Student: The target is a TerB family tellurite resistance protein from Gammaproteobacteria.

Target sequence: MSNWFDQLKSIVNRHEPAADDNALARAGAVVLLEMAAADDRFEAKELDMVQKAIEGAFGLDGPELEELMAEARSLREQAVSLHDFTRSLRTGLDRDQRDALVGWLWKVALADGHLDRFEEQLLRRLADLLGVPHEEFIRRKHLAAERP

Starting minibinder sequence: SEVREILRELREAVEGGESIPKEEVLRKFEEIKRFLMRQIREKMPKEEAEYLMKAVDRQYRSMRRKAKMKIGYVNMRELRNFAEFFEEIFNALQ

In silico complex, binder last:
């Protein structure tokens, strides 16, 4: 019993994942919340879309998603700028993942059926910081406007 | 066993650098996780079982996140360490 359990512990120790496995999801959540919080208020539709975006882009759900959302709200309140978060996303996500994240940002911006000029300008800046080309930015806008 | 066959398929896909639909990858790893959780619960005292079940769950959640971040397909070489972990645990429990 103890010998084979020591073997199992050895396997666990050789394979232990990084302590902060959620760093990219956290950065994504902060950016998504910034898109949703144009006037420092979160509507239910926008928060629901942010949660869907995190599930779709980063694979979190349930209690992990709830903890991440709370952490991301706190980080957003403390942050002086989005630059550290967007840099992490640009270096940590591949091109297809960054394109998909822009698509989710569009879905959040369009969640209440309205898009104001400030939201569109912010989203364009975020897409530039994520290295997403203008034609993909526009394509994702059209895809998000065709909601299921 | 069915899980032994799944583990063999994953190892071969890793060695060959095969790209597999992500939903298929997720189903295979979930089946392995479910089987291992049952074996751990059956084969050791509660405190030891909780330790290993938490470790298996952490590995599964990390694998799932990496696979879900992909669009459509996963190149199995990216999941090599996960496949090796689950196979090593499986083999140690037999």
């Amino acid at each position: 019993m103890s010998n084979w359990f020591d073997q199992l512990k050895s396997i666990v120790n050789r394979h232990e994942p990084a302590a902060d496995d959620n760093a990219l999801a956290r950065a994504g959540a902060v950016v998504l919340l910034e898109m949703a919080a144009a006037d420092d208020r979160f509507e239910a539709k926008e928060l629901d879309m942010v949660q869907k975006a995190i599930e779709g882009a980063f694979g979190l759900d349930g209690p992990e998603l709830e903890e991440l959302m709370a952490e991301a709200r706190s980080l957003r309140e403390q942050a002086v700028s989005l630059h550290d978060f967007t840099r992490s996303l640009r270096t940590g996500l591949d091109r297809d993942q960054r394109d998909a994240l822009v698509g989710w940002l569009w879905k959040v911006a369009l969640a209440d059926g309205h898009l104001d000029r400030f939201e569109e300008q912010l989203l364009r800046r975020l897409a530039d910081l994520l290295g997403v080309p203008h034609e993909e930015f526009i394509r994702r806008k059209h895809l998000a406007a065709e909601r299921p | 066993s069915e899980v032994r066959e799944i583990l063999r398929e994953l190892r071969e896909a890793v060695e060959g650098g095969e790209s597999i639909p992500k939903e298929e990858v997720l189903r295979k790893f979930e089946e392995i996780k479910r089987f291992l959780m049952r074996q751990i619960r059956e084969k050791m005292p509660k405190e030891e079982a909780e330790y290993l079940m938490k470790a298996v769950d952490r590995q599964y959640r990390s694998m799932r996140r990496k696979a879900k971040m992909k669009i459509g397909y996963v190149n199995m070489r990216e999941l090599r360490n996960f496949a090796e972990f689950f196979e090593e645990i499986f083999n140690a429990l037999q």

Tutor: All structures and outcomes here are computed, and only experiments could confirm them.

Student: What happens with M44V+K68L+F85G in the binder?

Tutor: It ranks worse than the starting design. Originally, binder M44 rests against target W4 and F5, binder K68 against target G59, and binder F85 against target I11, V12 and H15. The candidate cannot be placed reliably, so its new contacts are unknown. Glycine removes an aromatic ring and may loosen helix 4, but its share of the loss is not isolated.

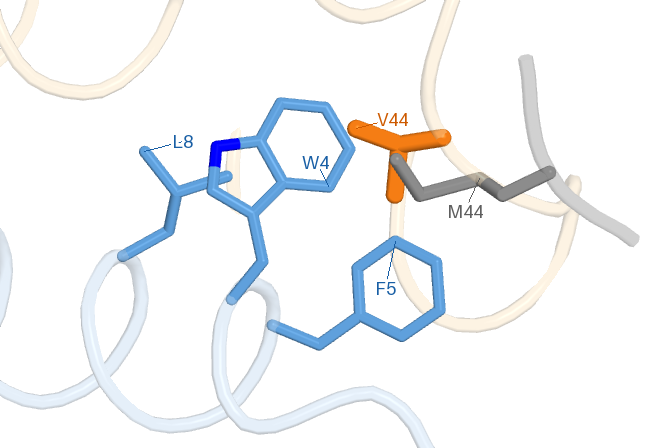
M44V is shown near target W4, F5 and L8, with the old side chain gray, the new one orange and target residues blue. Each close-up shows one of several predicted models, with close polar atoms joined by dashes; only those that persist from model to model count as bonds in the text.

Student: How does E48D+R65N+K68P fare?

Tutor: It is a poorer predicted binder than the start. In the starting design, binder E48 lies against target F5, while binder R65 forms a salt bridge with target D21, hydrogen bonds to N22 and touches L60. No dependable pose emerges afterward. Asparagine lacks arginine's reach and charge, and proline could distort the end of helix 3, so either might contribute.

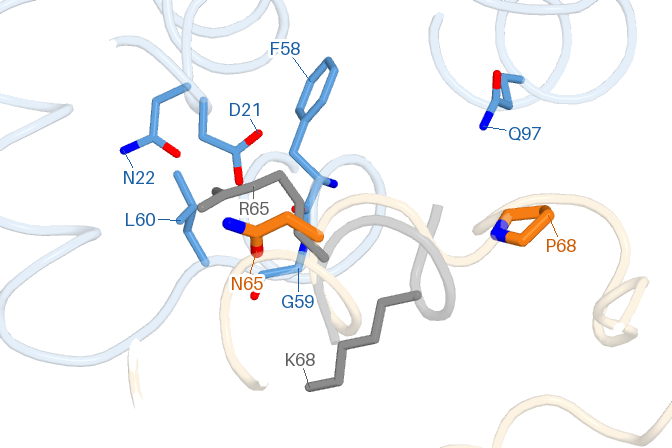
R65N+K68P is overlaid on the earlier pose near target D21, N22, G59 and L60.

Student: What about Y51F+Q59T+R61H?

Tutor: This candidate underperforms the start in silico. Along the original helix 3, binder Y51 covers target F5, K9 and V12, binder Q59 hydrogen bonds to the backbone of target H15, and binder R61 pairs with target E64. The new arrangement is uncertain. Threonine may be too short for that hydrogen bond, and mostly neutral histidine is a poor partner for glutamate.

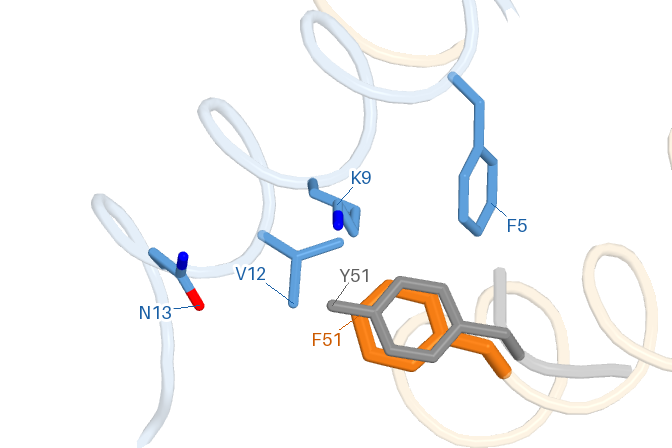
Y51F is shown beside target F5, K9, V12 and N13.

Student: And Y51A+L52Q+L93D?

Tutor: That is predicted to be strongly deleterious relative to the start. Binder Y51, L52 and L93 together cover the target's first helix around W4, F5, L8 and V12, a hydrophobic surface. Although the candidate has no trustworthy placement, removing a ring and swapping leucines for polar and charged groups probably makes that surface costly to bury.

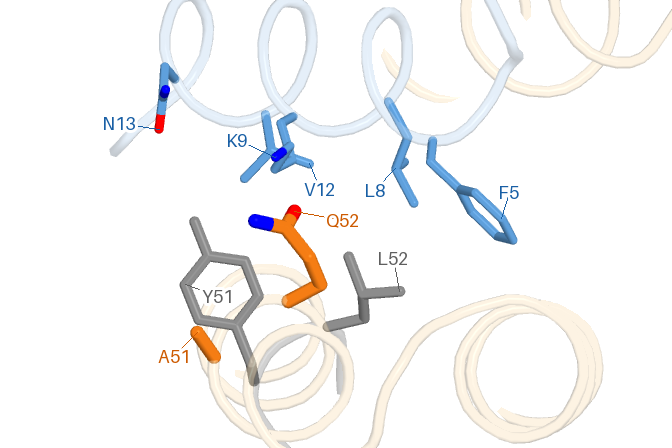
Y51A+L52Q is shown with target F5, L8, K9 and V12.

Student: What does E48L+F85Y+L93A do?

Tutor: It ranks worse, so the start remains the running best. Binder L93 originally touches target W4 and L8, which alanine may not reach. Tyrosine adds a hydroxyl to the ring at binder 85, perhaps awkwardly near target I11 and V12. Without a reliable pose, both explanations are tentative.

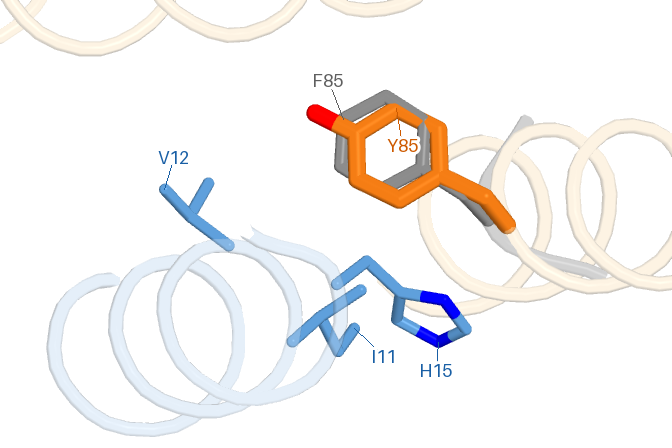
F85Y is shown beside target I11, V12 and H15.

Student: How does E48I+Q59I+K68R fare?

Tutor: It is a far better predicted binder and becomes the running best, with all three substitutions carried forward. Binder I48 keeps the contact with target F5, now with a nonpolar side chain. Binder I59 gives up glutamine's hydrogen bond and nestles against target H15 and P17. Binder R68 still touches target G59, but adds a hydrogen bond to its backbone and a salt bridge with target D61.

Elsewhere, binder N81 gains hydrogen bonds to target H15 and binder S62 meets target P17, while binder A92 and L93 lose their packing. Better hydrophobic matching and arginine's polar reach plausibly help, though no substitution can be credited alone.

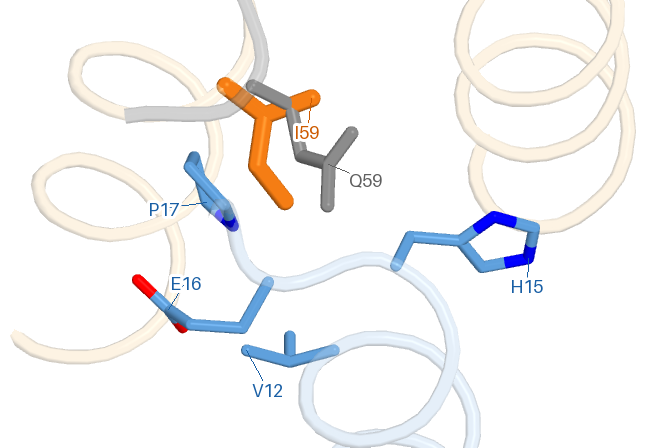
Q59I is shown among target V12, H15, E16 and P17.

Student: What about V14A+Y51W+I59M?

Tutor: It ranks far worse than the new running best. Binder position 14 has no persistent target contact before or after. Binder W51 keeps tyrosine's partners and adds target L8, while binder M59 touches target H15 and P17 as isoleucine does. The contacts do not explain the drop.

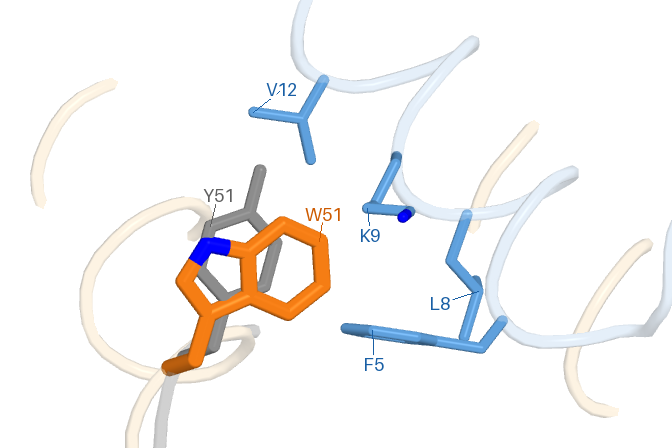
Y51W is shown with target F5, L8, K9 and V12.

Student: What happens with R68Y+N81L+F85Q?

Tutor: The combination is predicted to be severely damaging. In the running best, binder R68 holds the target loop at G59 and D61, while binder N81 and F85 both meet target H15. The candidate's placement is unresolved, but tyrosine cannot form the salt bridge, leucine's side chain cannot hydrogen bond, and glutamine offers less hydrophobic surface. Both regions may suffer at once.

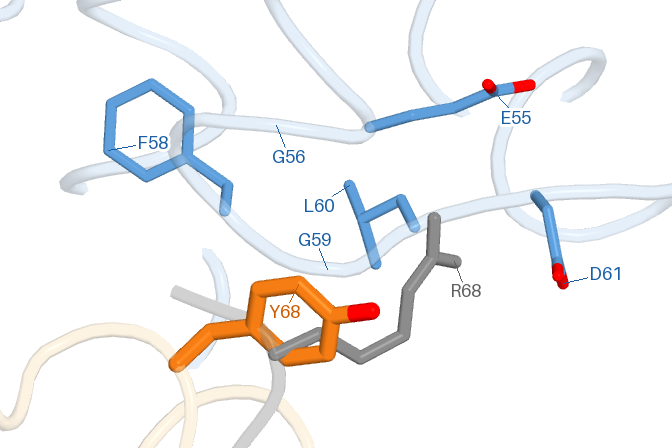
R68Y is shown near target F58, G59, L60 and D61.

Student: And S62M+R64K+I71Y?

Tutor: It greatly underperforms the running best in silico. Beforehand, binder S62 touches target P17 and hydrogen bonds to D21, binder R64 pairs with target D61, and binder I71 leans on target D96 from a loop. The new contacts cannot be assigned. Methionine loses serine's hydroxyl and might crowd the site, while lysine and tyrosine may fit their neighbors less well.

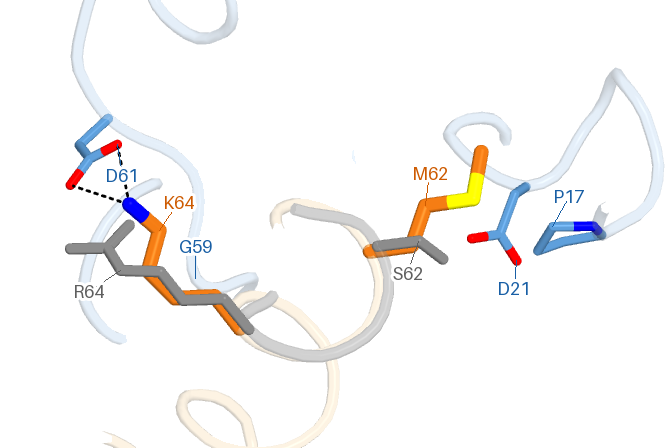
S62M+R64K is shown with target P17, D21, G59 and D61.

Student: What does I59T+F85R+E88H do?

Tutor: It gives a much poorer predicted binder. In the running best, binder E88 lies against target I11, forms a salt bridge with R14 and hydrogen bonds to H15. Histidine removes that negative charge, arginine at binder 85 would bring positive charge toward target I11 and V12, and threonine offers less packing at binder 59. These mismatches are inferred, since no convincing pose results.

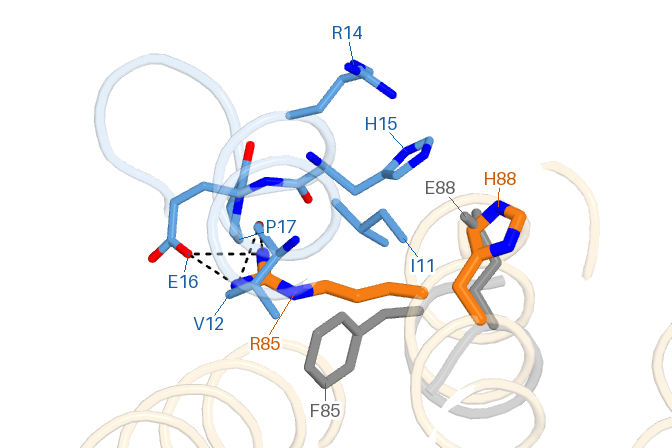
F85R+E88H is shown near target I11, V12, R14 and H15.

Student: How about P45A+K70L+F85I?

Tutor: It ranks far below the running best. Binder I85 retains target H15 but loses phenylalanine's contacts with I11 and V12. The loop substitutions change little directly: binder 45 has no steady contact, and binder 70 only grazes the target either way. Other contacts shift too, with target V12 passing from binder Y51 to I59. Losing the broad ring is a plausible cause, though not an isolated one.

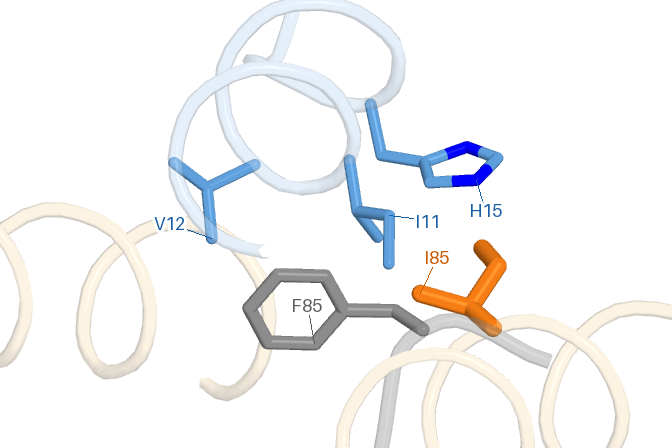
F85I is shown beside target I11, V12 and H15.

Student: What happens with I59V+R68K+E88F?

Tutor: This set is predicted to be highly deleterious. Binder K68 still touches target G59 but loses the backbone hydrogen bond and the salt bridge with D61, suggesting that positive charge alone is insufficient. Binder F88 keeps target I11 but loses the polar links to R14 and H15. Binder V59 trades target H15 for E16 while retaining P17. The missing polar contacts may account for much of the decline.

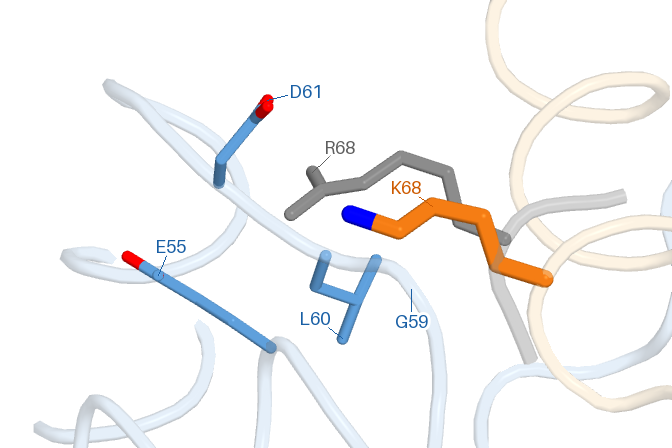
R68K is shown near target E55, G59, L60 and D61.

Student: And M44S+S62Q+I71R?

Tutor: It is a far poorer predicted binder than the running best. Binder S44 only brushes target W4, where methionine packs, and binder Q62 loses the hydrogen bond to target D21. Binder R71 replaces the contact with target D96 by a position close to target R139 and R140, where like charges probably repel.

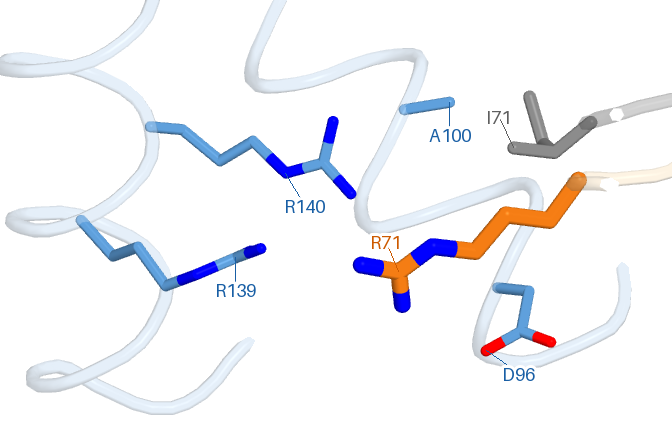
I71R is shown with target D96, A100, R139 and R140.

Student: How does P45H+S62R+N81S fare?

Tutor: It underperforms by a wide margin in silico. Binder R62 gains salt bridges with target E16 and D21, but binder S81 retains only a backbone hydrogen bond to target H15, and binder 45 still has no lasting contact. Binder Y51 also loses target V12, and binder I59 loses target P17. The new salt bridges may come at the expense of nearby packing.

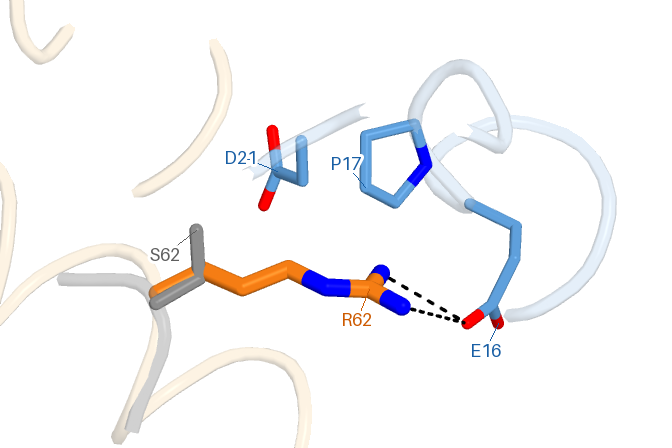
S62R is shown beside target E16, P17 and D21.

Student: What about R58A+N81I+E88M?

Tutor: It is predicted to be very damaging, leaving the running best unchanged. The replaced binder side chains all make polar contacts: R58 with target E16, N81 with target H15, and E88 with target R14 and H15. No reliable complex is modelled, but nonpolar replacements would be expected to forfeit those salt bridges and side-chain hydrogen bonds.

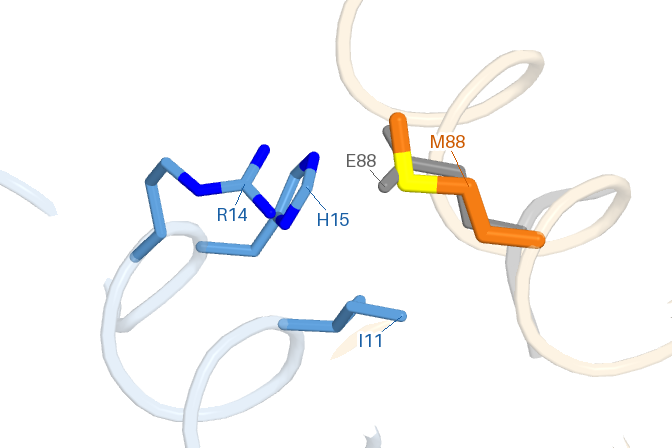
E88M is shown near target I11, R14 and H15.

Student: What does P45G+Y51W+N81H do?

Tutor: It ranks better and becomes the running best. Binder W51 keeps target F5, K9 and V12 and extends to L8. Binder H81 keeps only a backbone hydrogen bond to target H15, and binder G45, like proline, makes no steady contact. The larger ring may cover the target helix more fully. However, Y51W also appears in a much poorer candidate alongside V14A+I59M, so the accompanying substitutions matter.

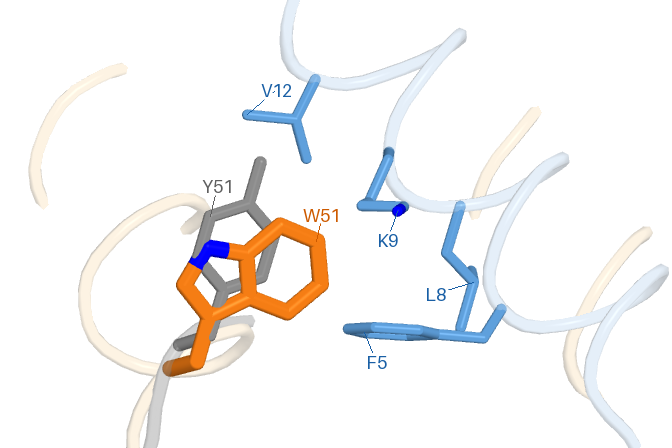
Y51W is shown against target F5, L8, K9 and V12.

Student: Which design is best overall?

Tutor: The one carrying P45G+E48I+Y51W+Q59I+R68 in place of K68, together with N81H. It ranks far better than the start and has a confidently predicted interface.

Final sequence: SEVREILRELREAVEGGESIPKEEVLRKFEEIKRFLMRQIREKMGKEIAEWLMKAVDRIYRSMRRKARMKIGYVNMRELRHFAEFFEEIFNALQ

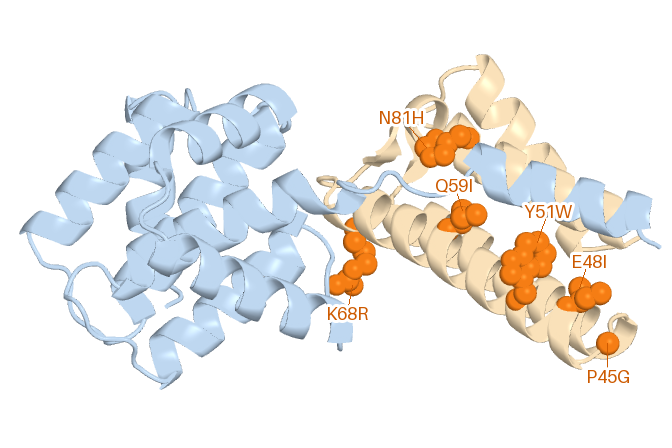
The whole final complex is shown with the target pale blue, the binder pale orange and side chains that differ from the start as orange spheres.

Student: What does this target want from a binder?

Tutor: The predictions favor hydrophobic cover for the target's first helix, from W4 to V12, supplied by binder M44, I48, W51, L52, A55, F85 and I89. Binder I59 continues that packing onto target H15 and P17.

Beside this surface, they favor matched polar partners: binder E88 for target R14 and H15, binder R58 for target E16, small binder S62 for target D21, and binder R65 for target D21, N22 and E64. Binder arginines 64 and 68 engage target D61, with R68 also reaching the backbone of target G59. Binder M69 and I71 extend the interface to target F58, D96 and Q97.

The predictions disfavor candidates that put polar groups in the hydrophobic patch, replace binder F85, enlarge binder S62, remove salt bridges, or place positive charge at binder 71 near target R139 and R140. Because the substitutions always come in groups, each single-position preference remains an inference.